The starting design is an antibody Fv modelled against a bacterial four helix bundle protein.

Target sequence: MMASVSSYRDLKVWQLGVKLSLAVYEATRAFPAEERFGLTSQLRRCAVSVPSNIAEGNARESTKDYLRHLSIASGSLAEMETQLIIASQLGFMSPAAVEKLQSMCDEESRMLRSLQQALRKKVDI

Starting design: VH: QVQLQQWGAGLLKPSETLSLTCAVYGGSLSGHAWSWIRQPPGKGLEWIGEILPDGTTNYNPSLKSRVTMSVDTSKNQFSLKVSSVTAADTAVYFCARNIGYAPGMLVWGKGTTVTVSS VL: QSVLTQPPSASGTPGQRVSISCSGSSSNIGRAFVWWYQQLPGTAPKLLIFGNNYRPSGVPDRFSGSKSGTSASLAISGLRSEDEADYYCAAFDSSRRAVVFGTGTKVTVL

Backbone model:
Amino acid sequence: MMASVSSYRDLKVWQLGVKLSLAVYEATRAFPAEERFGLTSQLRRCAVSVPSNIAEGNARESTKDYLRHLSIASGSLAEMETQLIIASQLGFMSPAAVEKLQSMCDEESRMLRSLQQALRKKVDI
Amino acid sequence: QVQLQQWGAGLLKPSETLSLTCAVYGGSLSGHAWSWIRQPPGKGLEWIGEILPDGTTNYNPSLKSRVTMSVDTSKNQFSLKVSSVTAADTAVYFCARNIGYAPGMLVWGKGTTVTVSS
Amino acid sequence: QSVLTQPPSASGTPGQRVSISCSGSSSNIGRAFVWWYQQLPGTAPKLLIFGNNYRPSGVPDRFSGSKSGTSASLAISGLRSEDEADYYCAAFDSSRRAVVFGTGTKVTVL
Repeated sequence: MMASVSSYRDLKVWQLGVKLSLAVYEATRAFPAEERFGLTSQLRRCAVSVPSNIAEGNARESTKDYLRHLSIASGSLAEMETQLIIASQLGFMSPAAVEKLQSMCDEESRMLRSLQQALRKKVDI
Repeated sequence: QVQLQQWGAGLLKPSETLSLTCAVYGGSLSGHAWSWIRQPPGKGLEWIGEILPDGTTNYNPSLKSRVTMSVDTSKNQFSLKVSSVTAADTAVYFCARNIGYAPGMLVWGKGTTVTVSS
Repeated sequence: QSVLTQPPSASGTPGQRVSISCSGSSSNIGRAFVWWYQQLPGTAPKLLIFGNNYRPSGVPDRFSGSKSGTSASLAISGLRSEDEADYYCAAFDSSRRAVVFGTGTKVTVL
């Protein structure tokens, strides 16, 4: 009853989540040293949380647990989008870089919503 | 270690399109934002805009309607076009590499003088 | 149309300390990092200070930056003849979504 590691690796939503995490690490590389345990750390944590929760939810036995982890991933995306706006207004990240990451976040959010809707139909009460 | 070399037509007539290219040596386009800045004769610096390696741009609102930037990753180059030029566009134009994806510029090209005649 | 205001000139004799002010607003200096650029005659600008007060490798420690509120300052201690140049502050302005430069200060060594 154990989902294989390769099953979630085939999910487009997980693959984009990994790409988004890598892009956040790249974009935060030039953040001020004072932010190492502040906005740099928080953005990277939110980004990694997205694919991590997708993988954990996919590995769970119940669809209800899967949906709960996808909800956590969606929350991490919203937190990341907020922190990207803050980073832009503080001048840590150029507006072009923020726009690129926000576009990836929007695509990831659409994929998460689509997956959640499909799973809710299976649990429909 | 990174060096920027820039070129383009230096003499234009009003209404023509300014076109400049900046080539990157000793480094890659990836991992950085890339900027264009201009300086009219005897005046200060004006930021024109920036482009990312994936083509994402942000332009100074004062110029946005006339400015287009592009990137050619196969040639390790990025370019600026300014349409419908007037005498007010006469300036030295600089390309620059930003500090990663931050808005600050660290590495500058040597500049290209562009004159718009009457 | 510069958003950041600097005195047009500053002068000193060799060995003196010269300070250049840069006045902005809450949408730029009050919120964002300040950079300082040196421009020698006929050359491209060179980054002197980033992140308000950090010097890139190769910039002498007699150059220093500071920021308070919506204003920033560049100080040159031990003034030398090679410091004769134009100096520009710069910052990101969140309301314009653009980098803005100061009006520039010509430093003359007497």

Binder residues are marked heavy or light and numbered sequentially along each chain; unmarked residues are the target's. Heavy CDR3 lies along the target loop from Gly91 to Ser94, and heavy CDR2 covers the following helix, from Pro95 to Lys100. The light chain meets Gln89, the same loop and Pro95, and reaches a second patch at Pro32 and Glu34. Every structure and binding outcome here is computed, not measured. Each candidate is built from, and compared with, the best design so far, called the incumbent.

## Candidate 1

Under the mutation of light glycine 51 to histidine, predicted binding is far worse. This CDR2 glycine has no steady target contact, and the variant cannot be placed reliably, so the contacts do not explain the loss. The starting design remains the incumbent.

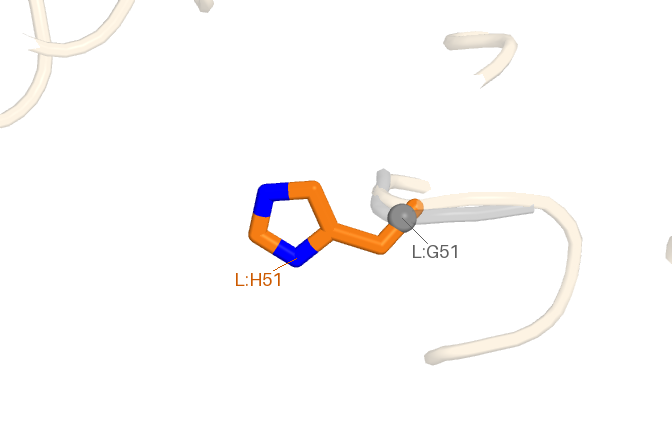
Light glycine 51 (gray) to histidine (orange), overlaid on the earlier pose, with no target residue (otherwise blue) near enough to draw. In every panel, a dashed line is a polar contact in that particular model; some don't hold up in repeat predictions, and the text doesn't count them.

## Candidate 2

The variant with heavy tyrosine 101 to threonine and light arginine 31 to phenylalanine is predicted to be a much weaker binder. In the incumbent, heavy Tyr101 rests against Glu26, Ala27 and Ala97 while its backbone hydrogen-bonds to Ser94, and light Arg31 in CDR1 contacts Gln89. The variant has no dependable pose and is dropped. Threonine may be too small to replace the ring, but neither mutation is tested alone.

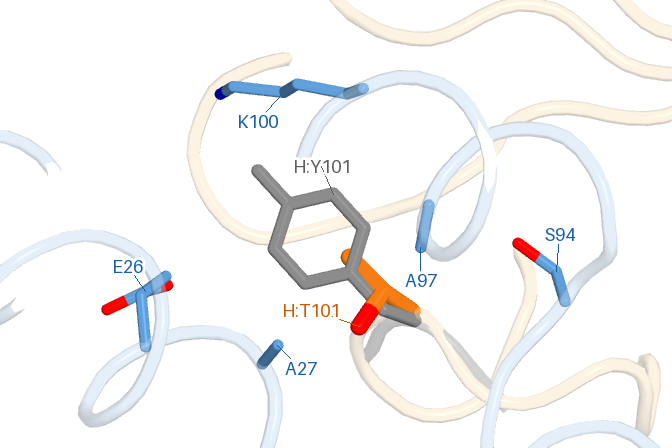
Heavy tyrosine 101 to threonine, with target Glu26, Ala27, Ser94, Ala97 and Lys100.

## Candidate 3

Following heavy asparagine 58 to histidine, the Fv is predicted to bind more strongly. The CDR2 asparagine touches only Pro95, whereas histidine also covers Ala96 and Glu99 and hydrogen-bonds to the latter. Nearby, heavy Thr56 reaches Lys100 and light Arg97 forms a salt bridge with Glu99. A broader fit along this helix probably underlies the gain, and the mutation is carried forward.

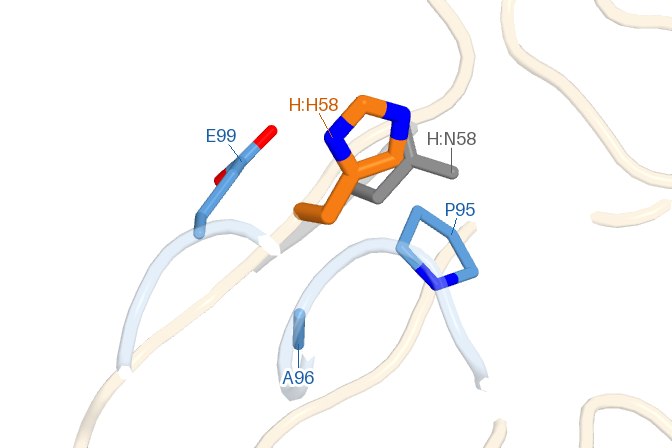
Heavy asparagine 58 to histidine, with target Pro95, Ala96 and Glu99.

## Candidate 4

Mutating heavy isoleucine 99 to tyrosine and light phenylalanine 33 to valine leaves the modelled hold on the target tighter. In heavy CDR3, tyrosine packs against Ala30, which isoleucine only grazes. In light CDR1, valine gives up Pro32, keeps Phe92 and gains a backbone-to-backbone hydrogen bond with Leu90, perhaps because a smaller side chain lets the loop settle closer. Their contributions cannot be separated, and both join the incumbent.

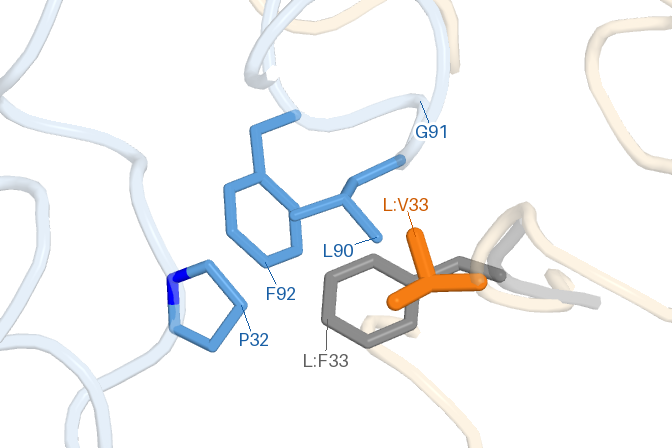
Light phenylalanine 33 to valine, with target Pro32, Leu90, Gly91 and Phe92.

## Candidate 5

Under heavy aspartate 54 to leucine, computed binding is worse. The CDR2 aspartate lies against Lys100 and forms a salt bridge with it, while leucine hardly reaches it. The positively charged lysine appears to prefer an acidic neighbour to a hydrophobic one. Aspartate stays.

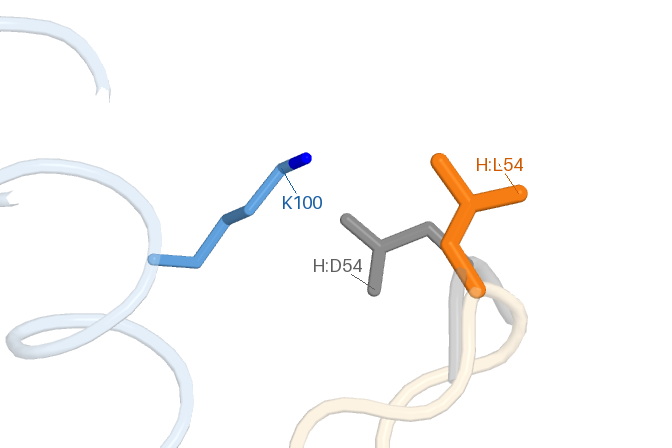
Heavy aspartate 54 to leucine, with target Lys100.

## Candidate 6

As a variant of the incumbent, heavy proline 103 to glutamate with light phenylalanine 92 to histidine is a far weaker binder in the prediction. Both sites are in CDR3 loops: the proline sits against Gly91, Met93 and Ser94, and the phenylalanine against Pro95. No trustworthy pose emerges, and the pair is discarded. Burying a charge against the target loop could be costly, though either mutation may be responsible.

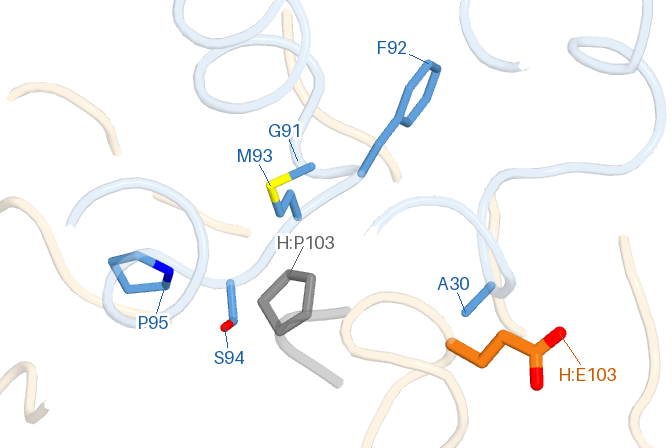
Heavy proline 103 to glutamate, overlaid on the earlier pose, with target Ala30 and Gly91 through Pro95.

## Candidate 7

Following light glycine 51 to histidine and light tyrosine 54 to lysine, the Fv is expected to bind more strongly. Where glycine has no steady contact, histidine packs against Pro32 and hydrogen-bonds to the Ala30 backbone. Lysine replaces a hydrogen bond to the Glu34 backbone with a salt bridge to its side chain. Both are carried forward. The same histidine is strongly unfavourable in candidate 1, so its effect seems to depend on the lysine, the mutations adopted since, or both.

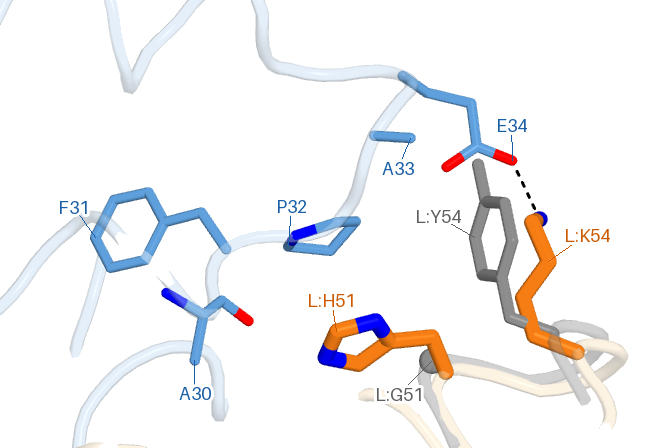
Light tyrosine 54 to lysine and light glycine 51 to histidine, with target Ala30 through Glu34.

## Candidate 8

Mutating heavy glutamate 50 to tyrosine leaves the predicted hold much looser. This CDR2 glutamate hydrogen-bonds to Ser94 and the Ala96 backbone. Tyrosine touches Ser94 and Pro95 but makes neither bond, while heavy His58 loses Glu99 and heavy Trp47, in the framework, loses Pro95. A carboxylate suits the free backbone amides at the start of a helix, where a bulky ring probably displaces its neighbours. Glutamate is retained.

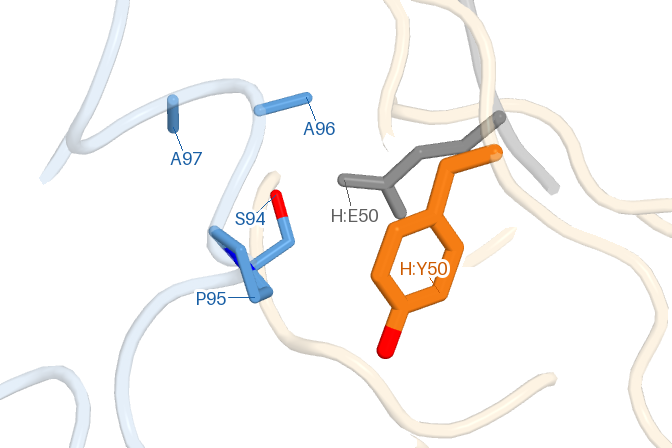
Heavy glutamate 50 to tyrosine, with target Ser94 through Ala97.

## Candidate 9

Under heavy threonine 56 to serine and heavy histidine 58 to alanine, predicted binding is essentially unaffected. Serine only brushes Ala96 and Lys100, which threonine packs against. Alanine keeps Pro95 and Ala96 but loses Glu99, suggesting that the histidine's hydrogen bond is dispensable. The incumbent stands.

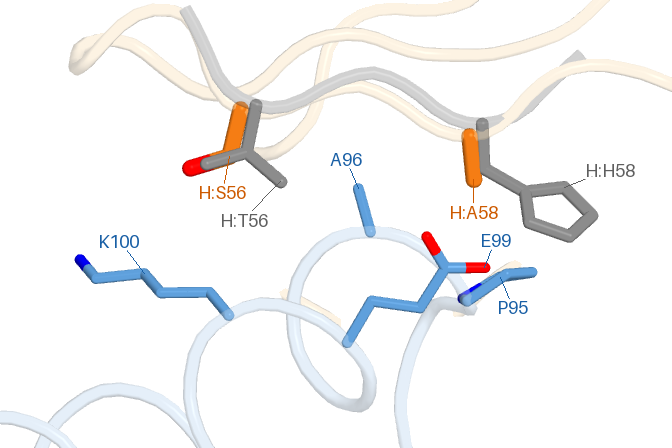
Heavy histidine 58 to alanine and heavy threonine 56 to serine, with target Pro95, Ala96, Glu99 and Lys100.

## Candidate 10

The variant with heavy alanine 102 to serine and light arginine 31 to isoleucine is modelled as about equally effective. Like alanine, the CDR3 serine only skims Phe92, Met93 and Ser94. Isoleucine preserves the arginine's packing against Gln89 without its hydrogen bond, which appears to add little. Neither mutation is kept.

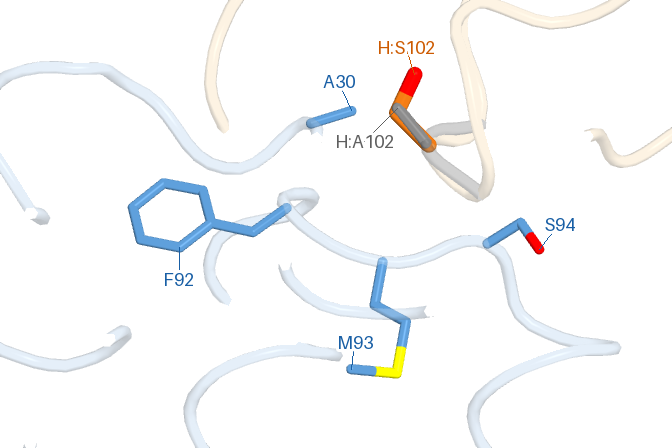
Heavy alanine 102 to serine, with target Ala30, Phe92, Met93 and Ser94.

## Candidate 11

Following heavy histidine 58 to tyrosine and heavy tyrosine 101 to phenylalanine, the Fv is predicted to bind about as strongly as before. Heavy Tyr58 holds Pro95 and Ala96 but loses Glu99. Heavy Phe101 reproduces every contact of the original tyrosine, implying that the ring and backbone matter more than the hydroxyl. The incumbent is unchanged.

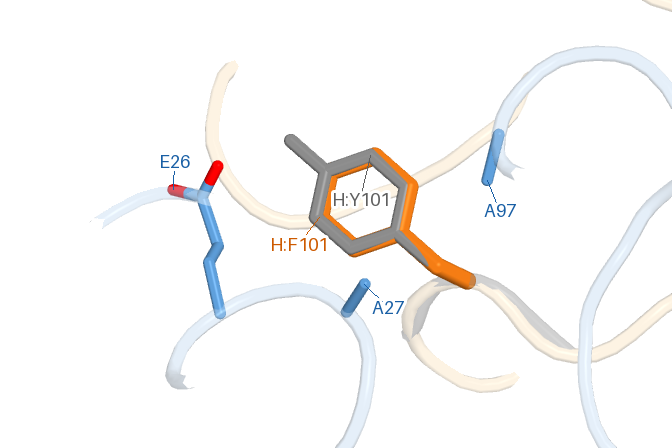
Heavy tyrosine 101 to phenylalanine, with target Glu26, Ala27 and Ala97.

## Candidate 12

Mutating light histidine 51 to valine and light phenylalanine 92 to tyrosine leaves the computed hold much as it was. Valine loses the hydrogen bond to Ala30 but still meets Pro32, and tyrosine takes over the contact with Pro95. Packing against these two prolines may be sufficient. Neither mutation is adopted.

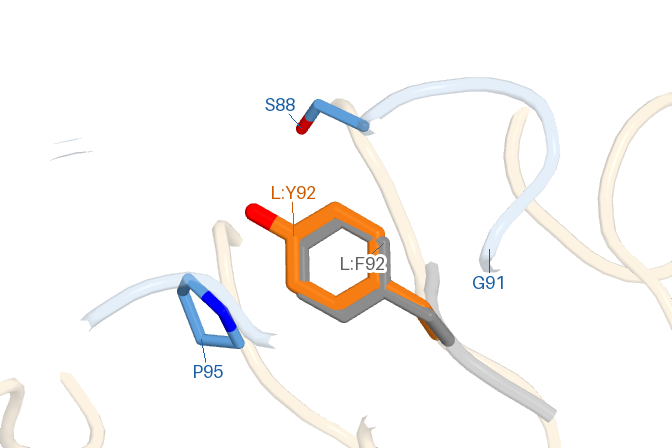
Light phenylalanine 92 to tyrosine, with target Ser88, Gly91 and Pro95.

## Candidate 13

Under heavy glutamate 50 to phenylalanine and light arginine 31 to glutamine, predicted binding is far worse. Phenylalanine forfeits the hydrogen bonds to Ser94 and Ala96, and heavy Trp47 and heavy His58 lose their packing against Pro95 and Glu99, respectively. Glutamine contacts Gln89 without bonding to it. A new bond from the heavy Gly31 backbone to Glu26 does not compensate. The resemblance to candidate 8 points to the heavy mutation as the likelier cause, and the pair is rejected.

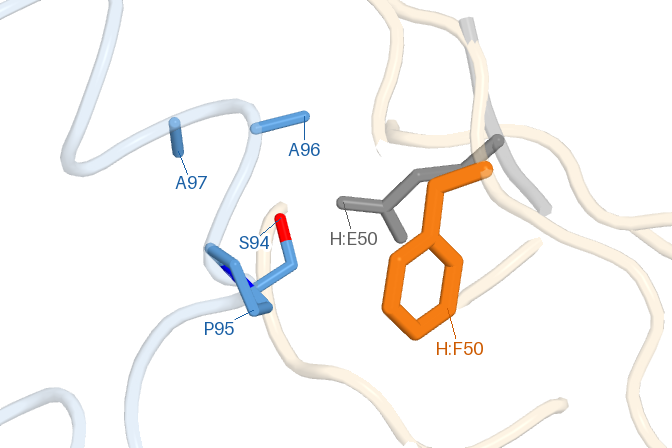
Heavy glutamate 50 to phenylalanine, with target Ser94 through Ala97.

## Candidate 14

The variant with light arginine 31 to tyrosine and light histidine 51 to tyrosine is predicted to be a comparably effective binder. Light Tyr31 loses the bond to Gln89 and makes only glancing contact there and at Leu90. Light Tyr51 keeps the Ala30 backbone bond and spreads across Ala30, Phe31 and Pro32. The effects may each be small or may cancel, and the incumbent remains.

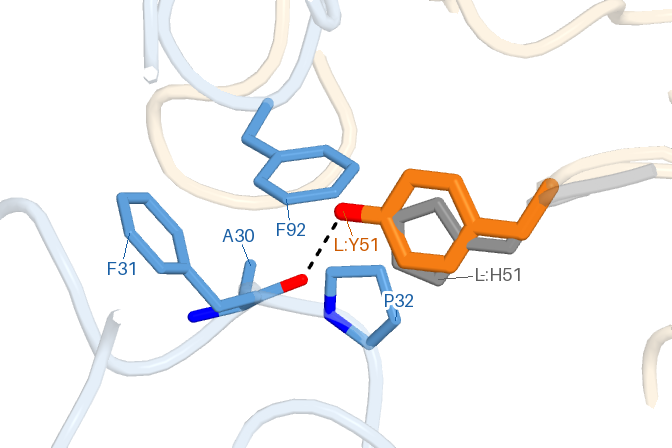
Light histidine 51 to tyrosine, with target Ala30, Phe31, Pro32 and Phe92.

## Candidate 15

Following heavy aspartate 54 to glutamate and heavy alanine 102 to leucine, modelled binding is about as strong as before. Glutamate lacks the salt bridge but keeps a negative side chain against Lys100. Leucine packs against Ala30 and Phe92, which alanine scarcely reaches, while heavy Tyr101 loses one of its backbone bonds to Ser94. Gains and losses may balance, and neither mutation is kept.

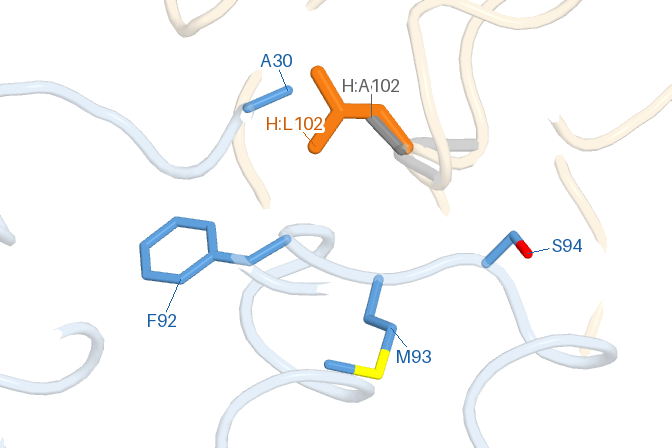
Heavy alanine 102 to leucine, with target Ala30, Phe92, Met93 and Ser94.

## Final design and target preferences

Candidate 7 is the best design overall, with far better predicted binding than the start. It carries heavy asparagine 58 to histidine, heavy isoleucine 99 to tyrosine, light phenylalanine 33 to valine, light glycine 51 to histidine and light tyrosine 54 to lysine.

Final design: VH: QVQLQQWGAGLLKPSETLSLTCAVYGGSLSGHAWSWIRQPPGKGLEWIGEILPDGTTHYNPSLKSRVTMSVDTSKNQFSLKVSSVTAADTAVYFCARNYGYAPGMLVWGKGTTVTVSS VL: QSVLTQPPSASGTPGQRVSISCSGSSSNIGRAVVWWYQQLPGTAPKLLIFHNNKRPSGVPDRFSGSKSGTSASLAISGLRSEDEADYYCAAFDSSRRAVVFGTGTKVTVL

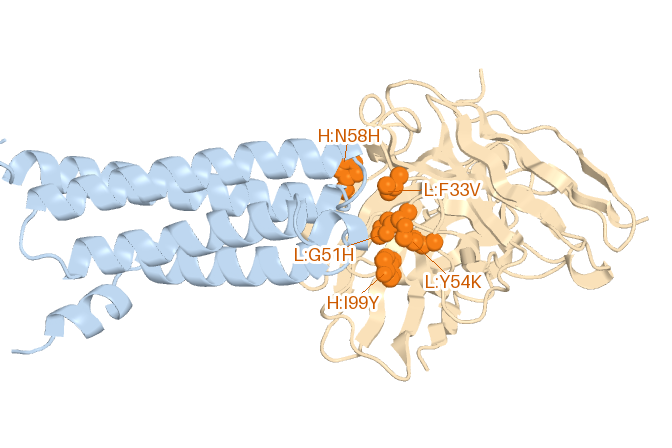
The final complex, with the target pale blue, the binder pale orange and side chains that differ from the start as orange spheres.

The predictions favour an interface centred on Ser94, Pro95 and Ala96, with glutamate at heavy 50 for hydrogen bonding and an aromatic ring at heavy 101. Proline at heavy 103 and phenylalanine or tyrosine at light 92 supply close packing. Along the helix, they favour an acidic residue at heavy 54 facing Lys100, and a heavy 58 side chain that reaches both Pro95 and Ala96.

Two further pairs are favoured, each established only jointly: heavy Tyr99 on Ala30 with light Val33 beside Leu90, and a light 51 side chain against Pro32 with light Lys54 opposite Glu34. Light 31, heavy 56 and heavy 102 appear tolerant of substitution.

The predictions argue against aromatic residues at heavy 50 and leucine at heavy 54. Less certainly, because the evidence comes from paired mutations, they also discourage removing the ring at heavy 101, placing a charge at heavy 103 and using histidine at light 92.